# Design review: a minibinder against a Bifidobacteriaceae antitoxin domain protein

The starting design was a 91-residue minibinder that rested mainly on its third and fourth helices against the target, a toxin-antitoxin system antitoxin component domain protein from Bifidobacteriaceae. All binding verdicts were computed from predicted structures, and nothing was measured.

Target sequence: MSKSNKTNDMVHVAAIRKYLRTAEKFITNVNFDEFTQDEEKQYAVAHAIEQAGENVKKLSTSFRKNVNNVEWREIAGMRDCIVHNYEGIDLEILYFSVKQDSKKVIEILTEYIDKNKEFYNDDLVDFTRVNKPID

Starting design: MSDEEIIEIAKRPPDEIVEAFAEYARTQGTLSAGYFYVVIRKSLEARLEEAEGELSPEELEELRAEYRGTLREMRRVHRRYAEEKERAEAQ

The two are predicted to dock like this:
């Protein structure tokens, strides 16, 4: 695909990895019972998963076909677990889904970033800046 | 597995739904199974909404309890698989 498509896809790849790393970070040393008692971590993980799913939706079709060892549709749909109302967040599904499979996706995205470093820079994940790479 | 295939599974008896879910969790992983769960839940919720015009309050509550039980068992299976996978990776 064009350089423009790869630059745009890298924006979303970097974001997905950042949000999945954030989610994993908040649950790595926390068992499920502790997670159910920590609303700050619950909201942080839920937000991270929601943002990861939003970025999956913005990946090009070409990218998803080329990197086909990730179930993109399923990741994007996990936000629906979270958009339930206050009583509808299924903490058990959220916690155990993130705990087990986020590392695999992070590894795949890391390998992609390493292989395509000319399209990556730290500004892609700096949400304090108003400027974003333009494709 | 397509969303349409999962929706068809949601029409089966509770024990068949849970068994299909367990097989999917074993073969596809916990994130994929989490998505499977979400699609099943949405399908069952849609059927409860549809049934509100057709069933007595008692029948509706029985159906709701059945769906709640199905979803609870799916969550138990999901957790069990995740814990088994974690133990295997810790070796």
């Amino acid at each position: 695909m064009s350089k423009s498509n790869k630059t745009n896809d890298m924006v979303h790849v970097a974001a997905i990895r950042k949000y999945l790393r954030t989610a994993e970070k908040f649950i790595t040393n926390v068992n499920f019972d502790e997670f159910t008692q920590d609303e700050e971590k619950q909201y942080a993980v839920a937000h991270a998963i929601e943002q990861a799913g939003e970025n999956v939706k913005k990946l090009s079709t070409s990218f998803r076909k080329n990197v086909n060892n990730v179930e993109w549709r399923e990741i994007a749909g996990m936000r629906d677990c979270i958009v339930h109302n206050y009583e509808g967040i299924d903490l058990e599904i959220l916690y155990f889904s993130v705990k087990q499979d986020s590392k695999k996706v992070i590894e795949i995205l890391t390998e992609y970033i390493d292989k395509n470093k000319e399209f990556y820079n730290d500004d892609l994940v700096d949400f304090t800046r108003v400027n974003k790479p333009i494709d | 597995m397509s969303d349409e295939e999962i929706i068809e599974i949601a029409k089966r008896p509770p024990d068949e739904i849970v068994e299909a879910f367990a097989e999917y969790a074993r073969t596809q992983g916990t994130l994929s199974a989490g998505y499977f769960y979400v699609v099943i839940r949405k399908s069952l919720e849609a059927r409860l909404e549809e049934a509100e015009g057709e069933l007595s309050p008692e029948e509706l509550e029985e159906l709701r309890a059945e769906y709640r039980g199905t979803l609870r068992e799916m969550r138990r299976v999901h957790r069990r698989y995740a814990e088994e996978k974690e133990r295997a990776e810790a070796q």

On binder helix 3, Thr30 and Leu31 met target Asp101, Tyr35 lay against target Arg73, Glu74 and Gly77, and Lys42 paired with target Asp80. Helix 4 covered target Ile93 and Phe96, flanked by salt bridges to target Glu92 and Lys99. The binder's N-terminus reached target Arg73. Every substitution below was made in the binder, on the running best.

## Trial 1: p.Gly34Val + p.Glu83Lys + p.Glu86Pro

Gly34 had grazed target Met78, Ile93 and Ser97, Glu83 had brushed target Phe96, and Glu86 had paired with target Lys99. Set against the running best, the variant's predicted binding was far inferior. No reliable pose emerged. Valine may have crowded the interface, or proline disrupted helix 4, but their effects were not separated.

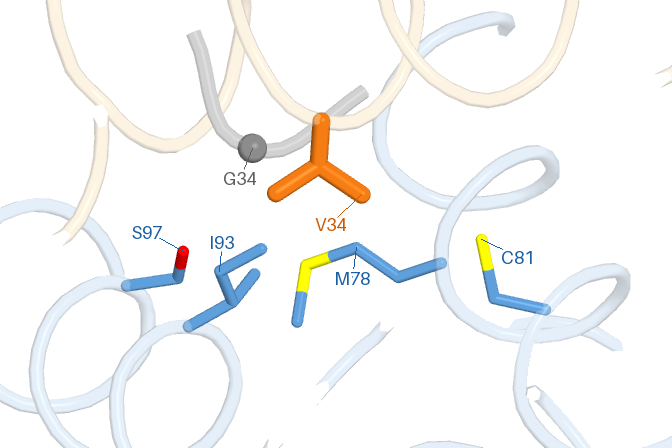
Binder p.Gly34Val, with the old residue gray, the new one orange, and target Met78, Cys81, Ile93 and Ser97 blue. In every panel, a dashed line is a polar contact in that particular model; the text counts only contacts that most of the models share.

## Trial 2: p.Leu31Asp

Leu31 had packed against target Met78 and Asp101, with a backbone hydrogen bond to the latter. With aspartate in place, the binder was predicted to underperform the running best badly. It could not be placed confidently, plausibly because a carboxylate removed hydrophobic contact and repelled target Asp101.

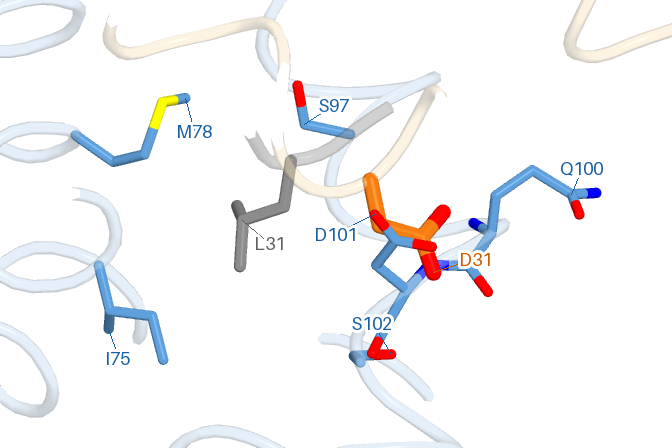
Binder p.Leu31Asp laid onto the earlier pose, with target Met78 and Asp101.

## Trial 3: p.Tyr37Asp

Tyr37 had rested on target Asp90 and Ile93. The variant's predicted engagement likely faded. Its pose was uncertain, but aspartate presumably covered target Ile93 poorly and brought like charge toward target Asp90.

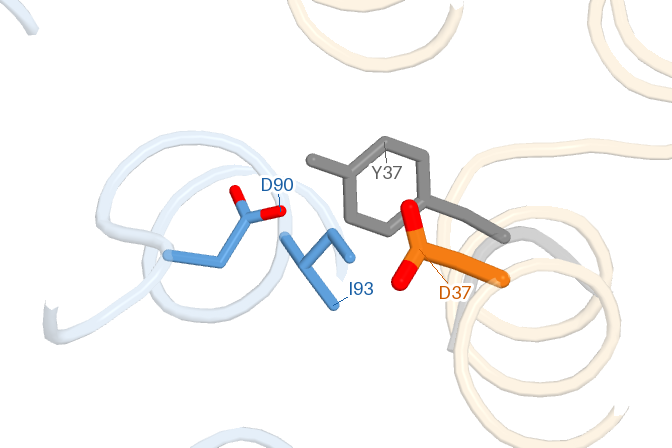
Binder p.Tyr37Asp with target Asp90 and Ile93.

## Trial 4: p.Tyr37Trp + p.Lys42Arg + p.Lys85Glu

Tyr37 had covered target Asp90 and Ile93, Lys42 had formed a salt bridge with target Asp80, and Lys85 had touched target Gln100. The computed verdict was a large loss. Without a dependable pose, added bulk on helix 3 could not be distinguished from charge reversal on helix 4 as the cause.

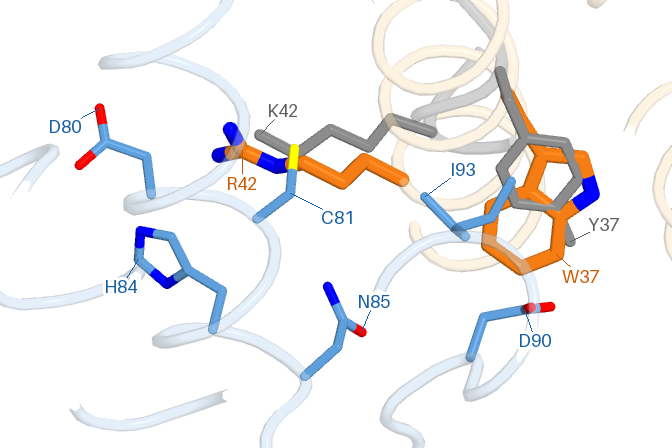
Binder p.Tyr37Trp + p.Lys42Arg with target Asp80, Asp90 and Ile93.

## Trial 5: p.Leu31Phe + p.Lys85Ala

Leu31 had contacted target Met78 and Asp101, and Lys85 target Gln100. Predicted affinity stood about level with that of the running best, so the starting design stayed. Phe31 kept the backbone hydrogen bond and lay against target Ser97, Asp101 and Ser102. Ala85 still touched target Gln100, which gained a backbone hydrogen bond with binder Glu86. Another hydrophobic residue thus seemed tolerable at position 31, at least in this pairing.

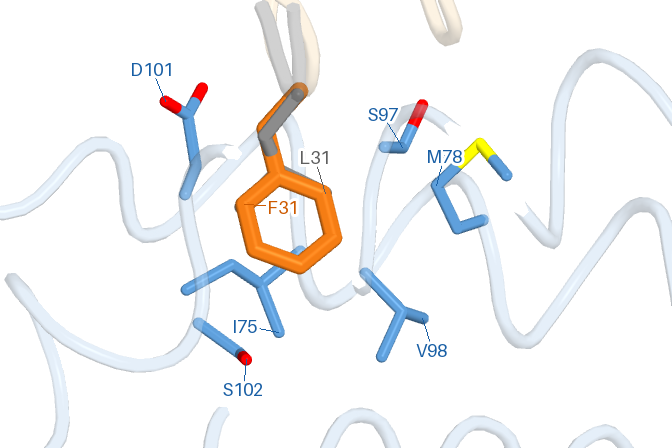
Binder p.Leu31Phe with target Met78, Ser97, Asp101 and Ser102.

## Trial 6: p.Val38Ile + p.Arg41Lys

Val38 had leaned on target Asp80, while Arg41 had hydrogen-bonded to that residue's backbone and to target His84. On assessment, the binder was predicted to outperform the running best, and both substitutions were carried forward. Ile38 packed against target Met78 and Cys81, while Lys41 only skimmed target Gly88 and Asp90. Binder Glu86 gained a backbone hydrogen bond to target Gln100. Isoleucine's extra carbon may have reached a more suitable nonpolar surface, though neither substitution was tested alone.

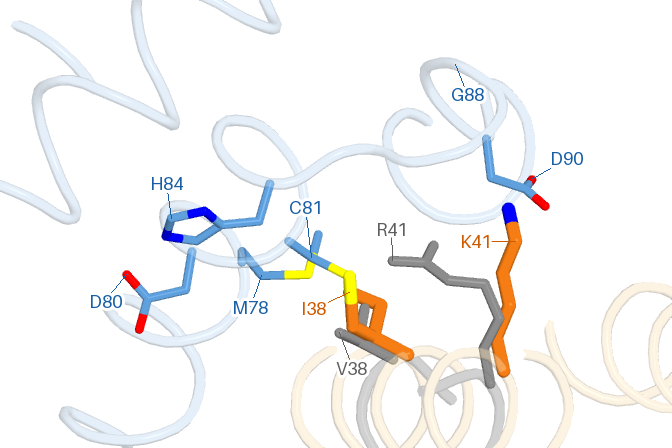
Binder p.Val38Ile + p.Arg41Lys with target Met78, Asp80, Cys81, His84 and Asp90.

## Trial 7: p.Leu31Met + p.His78Asn

Leu31 had touched target Met78 and Asp101. Binder His78 had covered target Ile93, Phe96 and Ser97, hydrogen-bonding to the serine. Compared with the running best, the variant's modelled binding was far inferior. Met31 shifted to target Ile75, Ser97 and Asp101, and Asn78 retained only target Ile93. Binder Glu86 lost its backbone bond to target Gln100, although Thr30 and Arg79 gained contacts. An unpaired polar amide on a hydrophobic patch may have been costly, but methionine could have contributed.

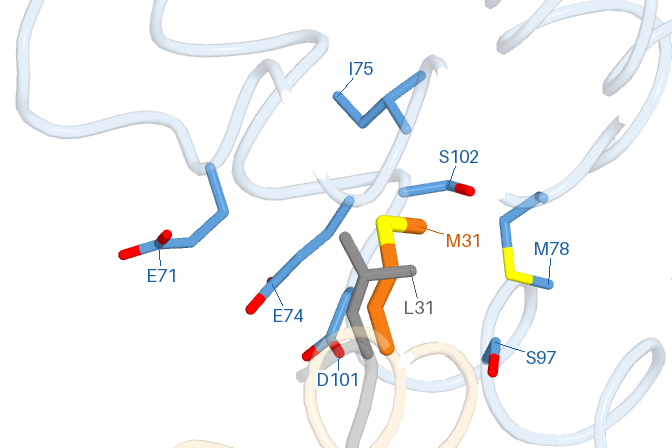
Binder p.Leu31Met with target Ile75, Met78, Ser97 and Asp101.

## Trial 8: p.Asp15Glu

Asp15, on helix 2, had made no consistent target contact. With glutamate in place, the binder roughly matched the running best in the predictions, and the substitution was dropped. Glu15 also found no steady partner, which probably explained the indifference.

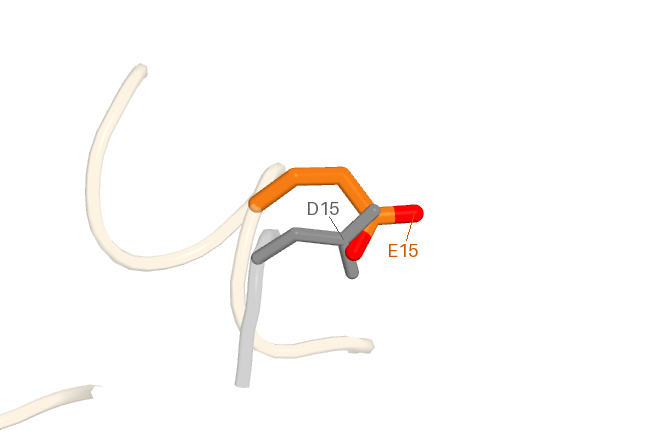
Binder p.Asp15Glu, with no target residue near enough to draw.

## Trial 9: p.Ser32Lys

Ser32, early in helix 3, had scarcely reached target Glu71 and Glu74. The variant's predicted engagement likely intensified, and it became the running best. Lys32 lay against both glutamates. Its length and positive charge probably suited this acidic patch, although no salt bridge appeared.

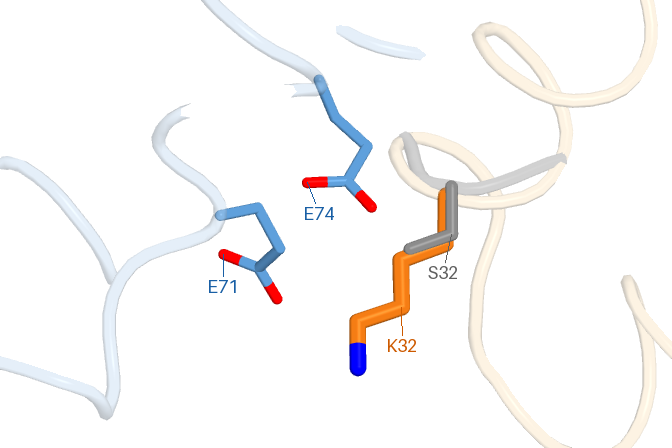
Binder p.Ser32Lys with target Glu71 and Glu74.

## Trial 10: p.Ala82Asp

Ala82, on helix 4, had sat against target Phe96 and Gln100. The computed verdict was a large loss. Yet Asp82 still touched target Phe96, formed a salt bridge with target Lys99 and hydrogen-bonded to target Gln100. These contacts did not explain the result; fitting a larger, charged group against the aromatic ring may have cost more than they returned.

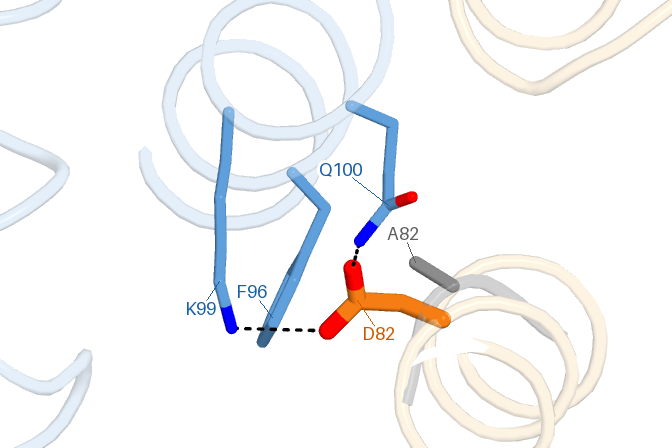
Binder p.Ala82Asp with target Phe96, Lys99 and Gln100.

## Trial 11: p.Arg79Met

Arg79, on helix 4, had lain along target Glu92 and Phe96, forming a salt bridge with the glutamate. Predicted affinity afterwards stood below that of the running best. Met79 touched both residues and target Phe32, but could not supply the salt bridge. Binder His78 also lost its hold on target Ser97. The extra nonpolar contact apparently failed to offset these losses.

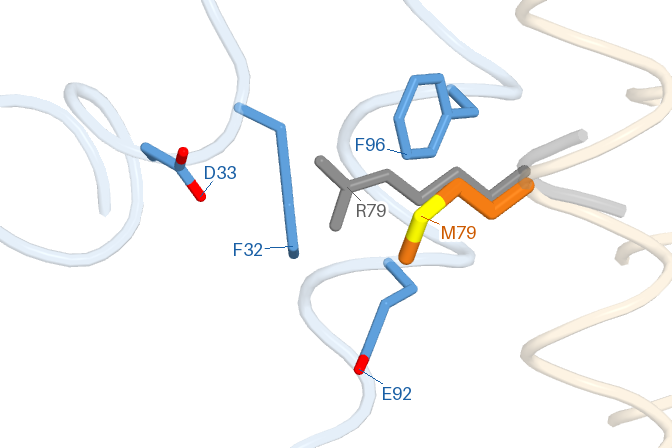
Binder p.Arg79Met with target Phe32, Asp33, Glu92 and Phe96.

## Trial 12: p.Gly34Ser

Gly34 had made only glancing contact with target Met78, Ile93 and Ser97. Once assessed, the binder was expected to perform like the running best, which was retained. Ser34 hydrogen-bonded to target Ser97, and binder Arg75 gained contact with target Glu92. However, binder Thr30 and His78 lost their bonds to target Ser97, suggesting an exchange of partners with little net benefit.

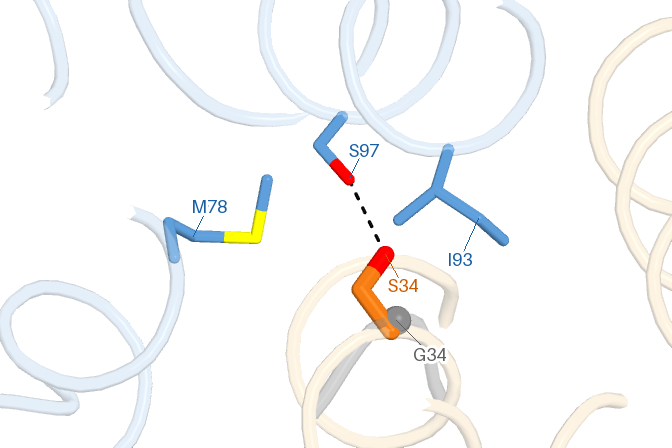
Binder p.Gly34Ser with target Met78, Ile93 and Ser97.

## Trial 13: p.Gly29Ser

Gly29, in the loop before helix 3, had brushed target Asp101. Set against the running best, the variant's predicted binding was superior, and the substitution was kept. Ser29 hydrogen-bonded to target Glu71. Binder Thr30 gained contact with target Phe96 but lost a hydrogen bond to target Asp101, and His78 lost packing against target Ser97. The new hydroxyl may have anchored the loop, which was probably also less flexible without glycine.

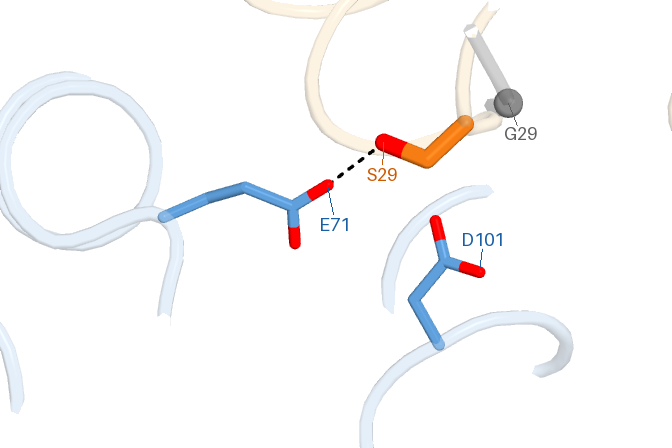
Binder p.Gly29Ser with target Glu71 and Asp101.

## Trial 14: p.Leu31Lys + p.Arg75Val + p.Arg79Ser

Leu31 had nestled among target Glu71, Glu74, Ile75 and Asp101. Arg75 had touched target Ile89 and Ile93, while Arg79 had covered target Phe96 and paired with target Glu92. With these substitutions in place, the binder was predicted to fall far short of the running best. No trustworthy pose remained. Burying lysine and shortening both arginines were each plausible causes.

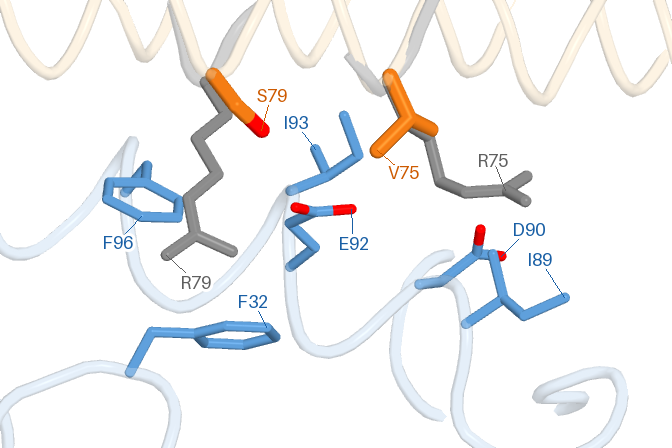
Binder p.Arg75Val + p.Arg79Ser laid onto the earlier pose, with target Ile89, Glu92, Ile93 and Phe96.

## Trial 15: p.Glu19Ala + p.Gly34Ser + p.His78Val

Glu19, on helix 2, had lacked a steady target partner, and Gly34 had grazed target Met78, Ile93 and Ser97. Binder His78 had covered target Ile93 and Phe96 and hydrogen-bonded to target Ser97. Modelled engagement likely intensified, and all three substitutions were carried forward.

Ala19 made no steady contact, Ser34 bonded to target Ser97, and Val78 rested on target Ile93. Binder Arg68 and Arg75 gained salt bridges to target Glu87 and Asp90, respectively. Binder Arg79 released target Glu92, and Lys41 lost packing against target Asp90. Serine alone had been neutral on an earlier background, so it may have helped here by taking over histidine's hydrogen bond while valine supplied nonpolar contact. No individual contribution was established.

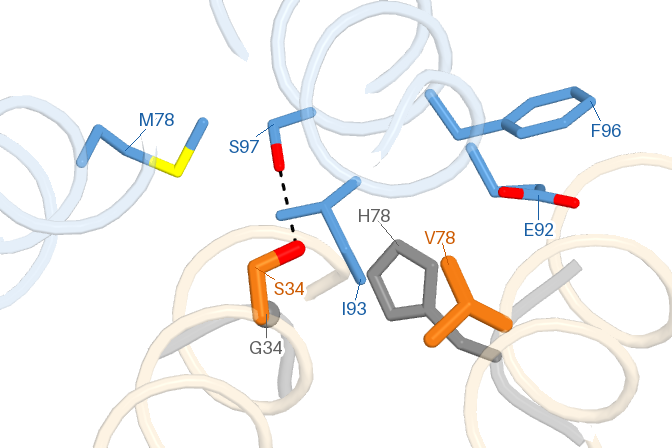
Binder p.Gly34Ser + p.His78Val with target Ile93, Phe96 and Ser97.

## Trial 16: p.Ala82Tyr

Ala82 had contacted target Phe96 and Gln100, with a backbone hydrogen bond to the latter. The computed verdict was a loss. Tyr82 touched both and target Lys99, but the backbone bond disappeared. Binder Val78 moved from target Ile93 to target Phe96, which binder Glu83 no longer touched. The bulky ring probably disturbed the seating of helix 4.

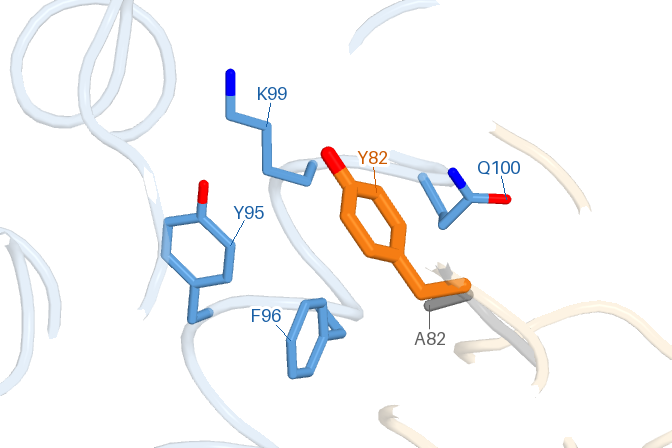
Binder p.Ala82Tyr with target Phe96, Lys99 and Gln100.

## The final design and what the predictions favored

The overall best came from trial 15 and carried p.Glu19Ala + p.Gly29Ser + p.Ser32Lys + p.Gly34Ser + p.Val38Ile + p.Arg41Lys + p.His78Val. Its predicted binding was far better than the starting design's, with a confidently modelled interface.

Final design: MSDEEIIEIAKRPPDEIVAAFAEYARTQSTLKASYFYIVIKKSLEARLEEAEGELSPEELEELRAEYRGTLREMRRVVRRYAEEKERAEAQ

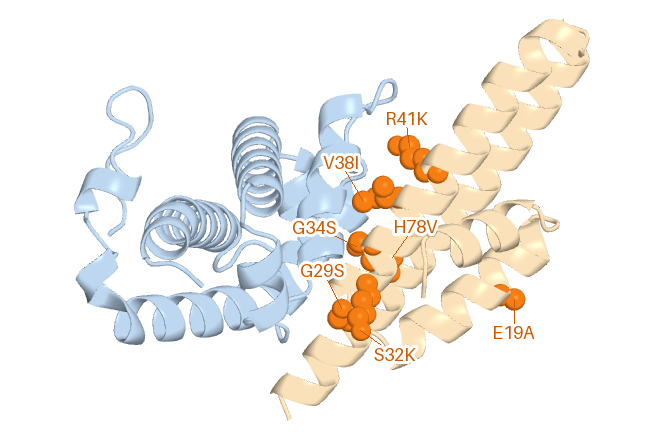
The final complex, with the target pale blue, the binder pale orange and side chains differing from the start as orange spheres.

Around binder helix 3, the predictions favored hydrophobic Leu31 and Ile38 against target Met78, with Tyr35 over target Gly77 and Tyr37 on target Ile93. The clearest individual gains came from a hydrogen-bonding Ser29 and a positive Lys32 at the acidic patch of target Glu71 and Glu74. Ile38 was favored only in combination, as were Ser34 facing target Ser97 and Val78 facing target Ile93.

On helix 4, they favored a small Ala82 and a long, positive Arg79 beside target Phe96, the arginine finally pairing with target Asp33. Binder Lys41, Lys42, Arg68 and Arg75 complemented the acidic stretch of target Asp80, Glu87, Asp90 and Glu92.

The predictions disfavored aspartate at binder positions 31, 37 and 82, a bulky ring at 82, and methionine at 79. Valine at 34, asparagine at 78 and proline at 86 remained suspect, having appeared only alongside other substitutions.